# Side-chain replacements in a nanobody designed against a YgiT-type zinc finger protein

The starting design is a 126-residue nanobody (VHH) that sits with its CDR3 along the strands and helical face of its target, a bacterial YgiT-type zinc finger domain-containing protein. All structures and outcomes here are computed predictions, and none comes from an assay.

Target sequence: MKCLHCRGEMARGFAPFHVDRSGCHIVLDTVPAWICGQCGEAYFEEREVDAIQDLIRSVEQNAKKLAATG

Starting nanobody: QVQLQESGGGLVQAGGSLRLSCAASGRIRAGRIVGWYRQAPGKEREFVATIEDDVNTDYADSVKGRFTISRDNAKNTVYLQMNSLKPEDTAVYYCAAEIKFQIDPDDESGQRALYWGQGTQVTVSS

A model of the two together, with the target as the first chain:
């Protein structure tokens, strides 16, 4: 499959993801992704995006519970 | 949720024209790069054209001079004008977009994602 950015060949691989949210640092080391061998761009697909969004929502809910204990 | 919806496909005689549309819906704009890919039966999905922002276009050699990609940001829609159509252009045409997925509407930091439409059939008869 050709990269949208540079038309290099893309292959399935893994990319890191991180986000800082409300006093939390979330890091995922190996998220499945398309990786362009020419330009290095990484793309998640909708499935990975949905899973990450669900994870972040869960972390934020639990961080709110922890804050309420203080 | 992001949806890309293609339209404008159909049956046309060789030498004819069609205009495909790709409308993005949801709370995101179509990303900086939107493209058209196509897949004929028994073949791999191949690149057709891309537009980056409003200015940087690129085309597969097989369509240069015949196809034009453009976008209307007010309508959040990308177009593919296909002229001088040939039977070899027969395929399902897919819109693809680079999208920054949003975790929070106020968070501009986003991971790039690749989203696909469901495709629209173009058939060019000889």
């Amino acid at each position: 499959m050709k990269c949208l950015h540079c038309r290099g060949e893309m292959a399935r691989g893994f990319a890191p993801f991180h986000v800082d949210r409300s006093g939390c640092h979330i890091v995922l080391d190996t998220v499945p992704a398309w990786i362009c061998g020419q330009c290095g761009e990484a793309y998640f697909e909708e499935r990975e995006v949905d899973a990450i969004q669900d994870l972040i929502r869960s972390v934020e809910q639990n961080a709110k519970k922890l804050a309420a204990t203080g | 949720q992001v949806q890309l919806q293609e339209s404008g496909g159909g049956l046309v005689q060789a030498g004819g024209s069609l205009r495909l549309s790709c409308a993005a819906s949801g709370r995101i704009r179509a990303g900086r790069i939107v493209g058209w890919y196509r897949q004929a039966p028994g073949k791999e999905r191949e690149f057709v054209a891309t537009i980056e922002d409003d200015v940087n276009t690129d085309y597969a050699d097989s369509v240069k001079g015949r196809f034009t990609i453009s976008r209307d940001n007010a309508k959040n829609t990308v177009y593919l004008q296909m002229n001088s159509l040939k039977p070899e252009d027969t395929a399902v045409y897919y819109c693809a977009a680079e999208i920054k997925f949003q975790i929070d509407p106020d968070d501009e930091s986003g991971q790039r994602a690749l989203y696909w439409g469901q495709g629209t059939q173009v058939t060019v008869s000889s």

Numbering is sequential along each chain and follows no antibody scheme. In CDR3, R112 and L114 form main-chain hydrogen bonds with target F44, while F101 and I103 cover a hydrophobic patch made of target F17, V19, F44, V49 and I56. CDR1, CDR2 and nearby framework residues face the target's N-terminal loop, from M1 to R7. Each candidate is built on and compared with the template, the best design so far.

## 1. G35Y, A96S and F101I

Binder G35 and A96 only graze target L4, while F101 rests against target F44 and V49. The candidate is inferior by the score. No reliable pose emerges, so the cause is uncertain, although a tyrosine may be hard to accommodate in the space of a glycine.

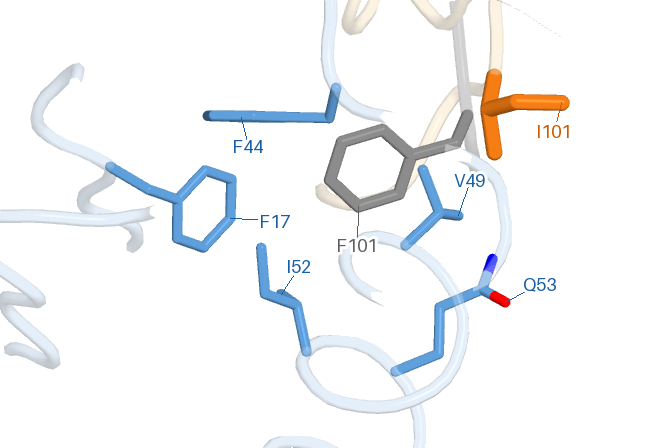
F101I beside target F17, F44 and V49, with the old side chain gray, the new one orange and target residues blue. Only one of the repeated predictions is pictured each time, with dashes for its possible hydrogen bonds; some don't hold up in repeat predictions, and the text doesn't count them.

## 2. E52S, R112Y and L114M

Binder E52 has no persistent contact. Besides pairing with target F44, R112 forms a salt bridge with target E41 and lies against Y43, and L114 touches target L4 and Y43. By the score, the result is inferior. It cannot be placed with confidence, and a disturbance of this CDR3 segment is only a plausible explanation.

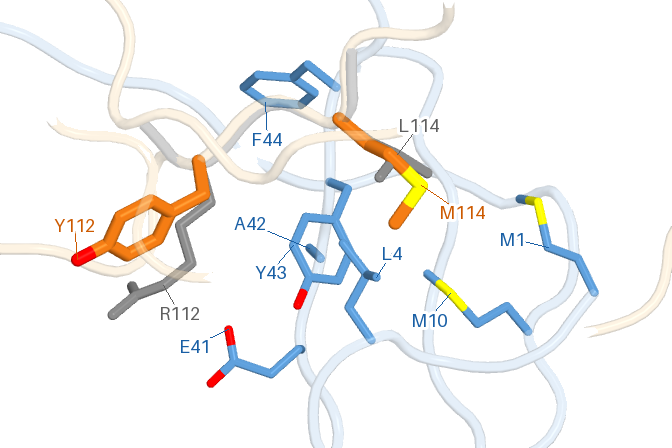
L114M and R112Y near target L4, E41, Y43 and F44.

## 3. E52T, E98K and R112I

Binder E52 lacks a steady partner, E98 hydrogen-bonds to target Y43, and R112 pairs its charge with target E41. This combination is inferior by the score. Its pose is unresolved, but reversing one charge and removing another may upset the polar contacts around target Y43.

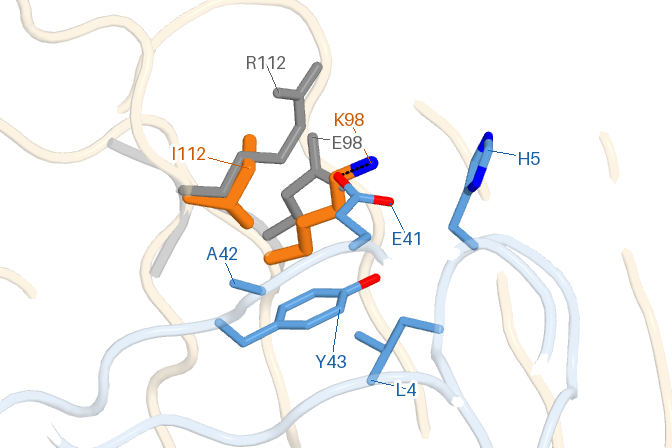
R112I and E98K near target H5, E41 and Y43.

## 4. T50A, Q102H and L114F

Binder T50 brushes target L4, Q102 makes no lasting contact, and L114 lies against target L4 and Y43. The score places the candidate as inferior. F114 keeps those contacts and reaches target M1 and M10, but binder Q111 loses its hydrogen bond to the target A42 backbone. The larger ring may shift CDR3, though its effect is not isolated.

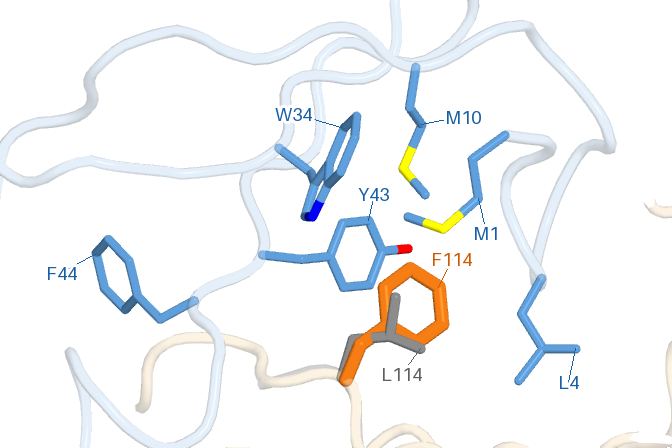
L114F among target M1, L4, M10 and Y43.

## 5. Q102T and Q111M

In CDR3, Q102 has no regular partner, while Q111 bonds to the backbone of target A42 and touches F44. The candidate is about level with the template, which is retained. T102 stays unengaged, and M111 exchanges the hydrogen bond for nonpolar contact with target F17, F44, V49 and I52, apparently an even trade.

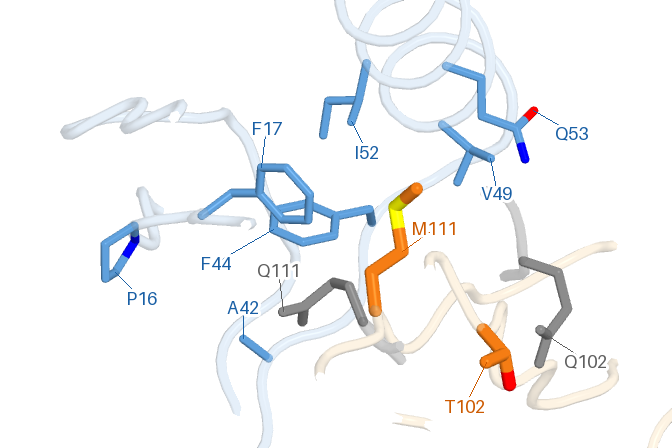
Q111M and Q102T with target F17, A42, F44, V49 and I52.

## 6. F101I and Q111N

Binder F101 covers target F44 and V49, and Q111 meets target A42 and F44. The score is essentially unchanged, so the template stays. I101 touches target F17 and V49, while N111 meets F17 and F44 and bonds to the H18 backbone. Binder D104 gains a salt bridge with target R21, but E98 loses its bond to target Y43. Gains and losses may cancel.

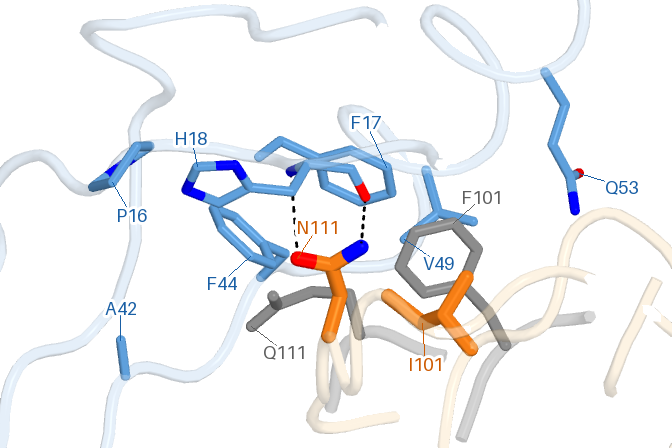
Q111N and F101I near target F17, H18, F44 and V49.

## 7. I33P, Q102Y and Q111V

I33 in CDR1 lies against target L4 and H5, Q102 is unengaged, and Q111 contacts target A42 and F44. The candidate is comparable by the score and is not adopted. P33 touches only L4, Y102 finds no partner, and V111 meets target F17 and F44. In this template, the lost contacts seem dispensable or compensated.

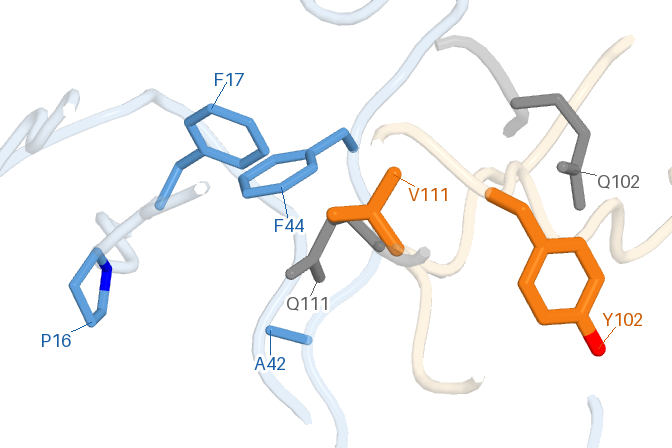
Q111V and Q102Y with target F17, A42 and F44.

## 8. Q111R

Binder Q111, which bonds to the target A42 backbone and leans on F44, is replaced alone. The score hardly moves, and the template stands. R111 touches target F17 and bonds to the H18 backbone, while binder I103 leaves F17. Position 111 appears tolerant, perhaps because different side chains each find a partner nearby.

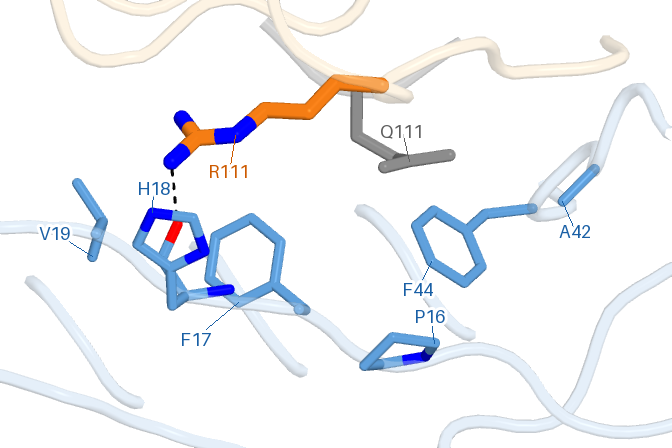
Q111R beside target F17, H18, A42 and F44.

## 9. D104S and L114G

Binder D104 skims target R21, and L114 contacts target L4 and Y43 while its backbone pairs with F44. The candidate is inferior by the score, with no dependable pose. Glycine removes the hydrophobic side chain and loosens the backbone, which could destabilize the pairing, although D104S may contribute.

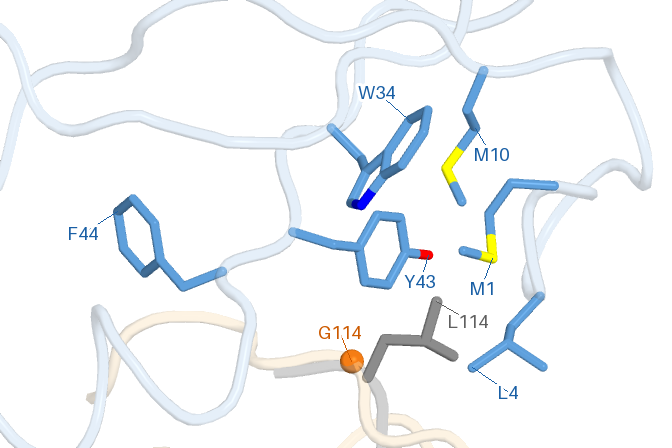
L114G near target L4, Y43 and F44.

## 10. E98D and S109V

In CDR3, E98 touches and hydrogen-bonds to target Y43, whereas S109 has no stable contact. This candidate is superior by the score and becomes the template. D98 preserves the interactions with Y43, and V109 lightly touches target F17 and V19. A shorter, less flexible acid or added nonpolar surface might help, but the contacts change too little to say.

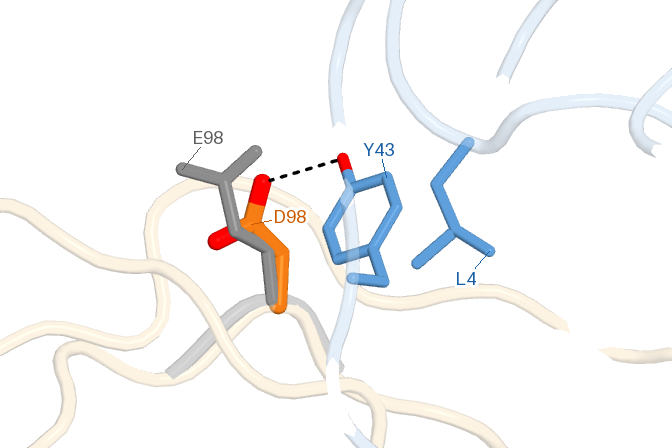
E98D beside target L4 and Y43.

## 11. T50D, Y59K and A97Y

Binder T50 (CDR2) and A97 (CDR3) only brush target L4, and Y59 (CDR2) has no steady contact in this template. By the score the candidate is superior, and all three replacements are carried forward.

D50 forms salt bridges with target K2 and R7, while K59 and Y97 add no contacts. Target R7 leaves binder F47 and its salt bridge with D58, and now touches I33. Binder I33 also gains a main-chain hydrogen bond with target L4, and R32 meets target H5. The new carboxylate plausibly draws this basic loop against CDR1, though this candidate does not separate the three replacements.

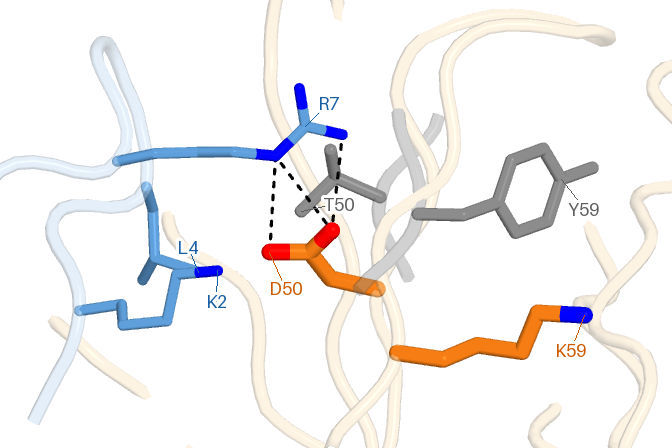
T50D and Y59K with target K2, L4 and R7.

## 12. D50Y

Binder D50, which bridges target K2 and R7, is the only residue replaced. The candidate is far inferior by the score. Y50 still lies against R7 but offers it no charge. R7 returns to binder D58, and CDR1 loses its backbone bond to target L4 and the contact between R32 and target H5. This isolates position 50 and suggests that a small acid there organizes the loop interface.

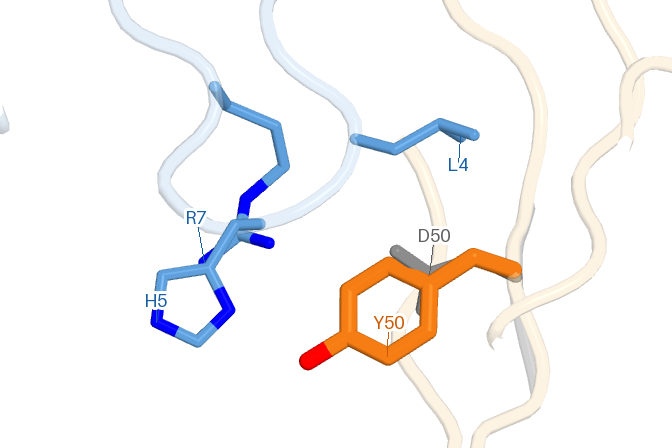
D50Y near target L4, H5 and R7, with the old binder laid onto the new pose.

## 13. D50Y, D107V and V109L

Binder D50 pairs with target K2 and R7, D107 pairs with target R21, and V109 grazes target F17. The result is inferior by a wide margin. Y50 hydrogen-bonds to R7 and L109 settles on target F17 and V19, but the salt bridges of both aspartates vanish, as does the I33 backbone bond. Given candidate 12, D50Y is probably enough to explain the decline.

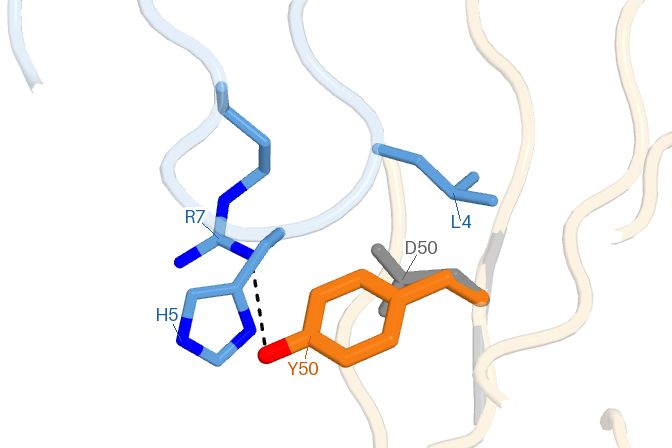
D50Y with target L4, H5 and R7, the old binder being superimposed on the new pose.

## 14. A96D, R112V and Y115F

Binder A96 just reaches target L4, R112 lies along target E41 and Y43 while pairing with F44, and Y115 rests on target E46. The score marks this candidate as far inferior. No trustworthy pose is available to explain it. A buried charge at position 96 and the loss of arginine's long side chain are both possible causes.

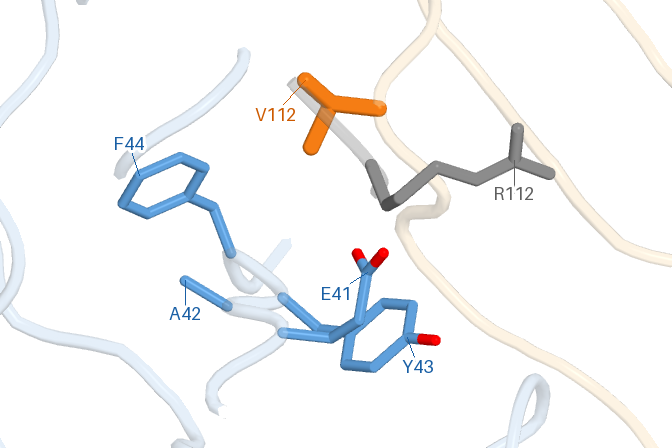
R112V beside target E41, A42, Y43 and F44.

## 15. I33P

Binder I33 now touches target L4, H5 and R7 and shares a main-chain hydrogen bond with L4. Its replacement is far inferior by the score. P33 retains only packing against L4, and binder R32 leaves target H5. Proline has no amide hydrogen and restricts the backbone, which likely prevents the pairing. The same replacement is tolerated, alongside others, in candidate 7, whose template has no such bond to lose.

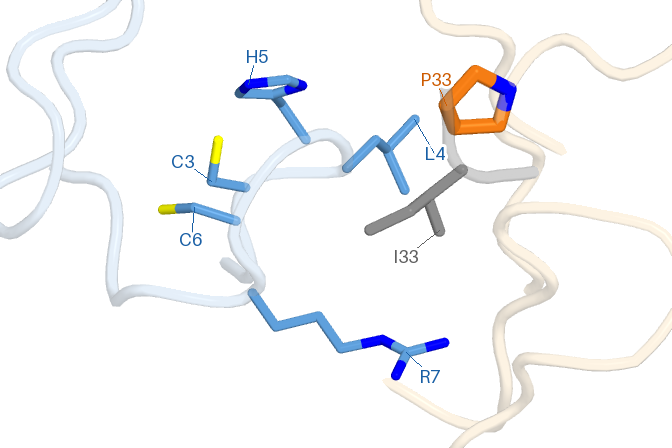
I33P against the target loop from C3 to R7.

## 16. D98L, Q102E and V109R

Binder D98 lies against target L4 and Y43, the Q102 backbone bonds to target Q53, and V109 skims target F17. By the score, the candidate is greatly inferior. L98 keeps the same neighbours, E102 loses its contact, and R109 only grazes target H18. CDR1 also loses its backbone bond to L4, so the harm may be indirect, and no single replacement can be blamed.

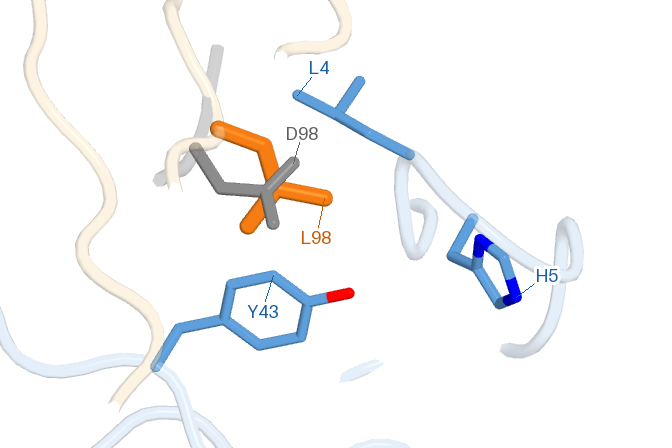
D98L near target L4, H5 and Y43.

## 17. Y115I

Binder Y115, at the end of CDR3, rests on target E46. The candidate proves inferior by the score. I115 still touches E46, but hydrogen bonds from binder I33 to target L4 and from N56 to target R7 disappear. The aromatic ring may help orient the nanobody, since the local contacts do not explain the result.

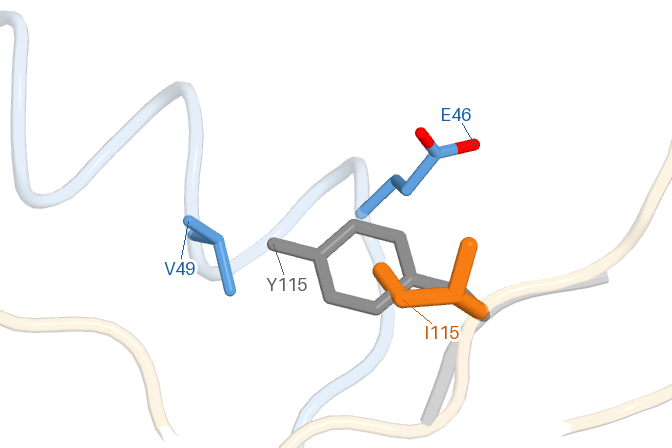
Y115I beside target E46 and V49.

## 18. A113I

Binder A113, between the backbone-pairing residues R112 and L114, makes only glancing contact with target F44 and V49. The candidate is superior by the score and is adopted. I113 packs against V49, and binder I103 and L114 regain target F17 and Y43, respectively, although polar links to target Q53 and R21 are lost. Isoleucine probably fills spare hydrophobic space while suiting an extended backbone.

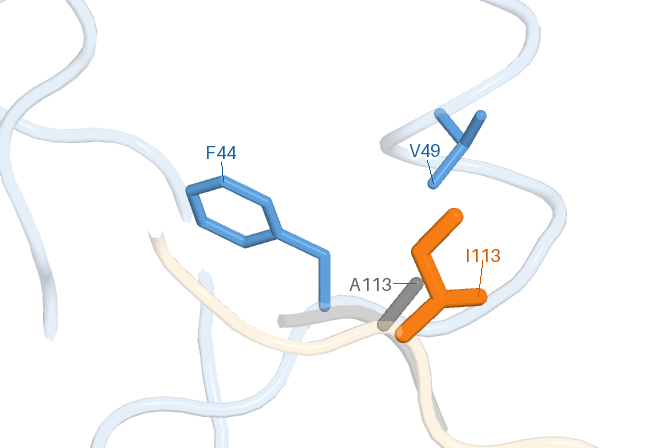
A113I beside target F44 and V49.

## The resulting design

Candidate 18 is the best overall and is far superior to the start by the score. It carries T50D, Y59K, A97Y, E98D, S109V and A113I, and its interface is predicted with moderate confidence.

Final nanobody: QVQLQESGGGLVQAGGSLRLSCAASGRIRAGRIVGWYRQAPGKEREFVADIEDDVNTDKADSVKGRFTISRDNAKNTVYLQMNSLKPEDTAVYYCAYDIKFQIDPDDEVGQRILYWGQGTQVTVSS

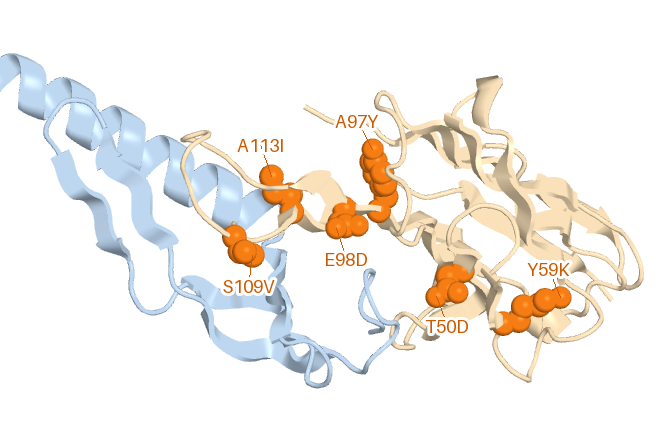
The final complex, with the target pale blue, the binder pale orange and side chains that differ from the start as orange spheres.

## What the target wants from a binder

At the target's N-terminal loop, the predictions favor complementary charge together with backbone pairing. An aspartate at binder position 50 engages target K2 and R7, supported by N56 and D58, while I33 supplies a hydrophobic side chain and a main chain able to bond with target L4.

Along target A42 to F44, they favor an extended CDR3 with isoleucine at 113 and tyrosine at 115. R112, L114 and an acid at 98 also appear worth keeping, although they are only ever changed in combination. Binder F101 and I103 provide nonpolar cover for the patch around target F17 and V49, and position 111 accepts varied chemistry.

The predictions disfavor tyrosine in place of D50, isoleucine at 115, and proline at 33 once its backbone is paired. Extra hydrophobic contact is best sought where it leaves the salt bridges and backbone pairing at the target's N-terminal loop intact.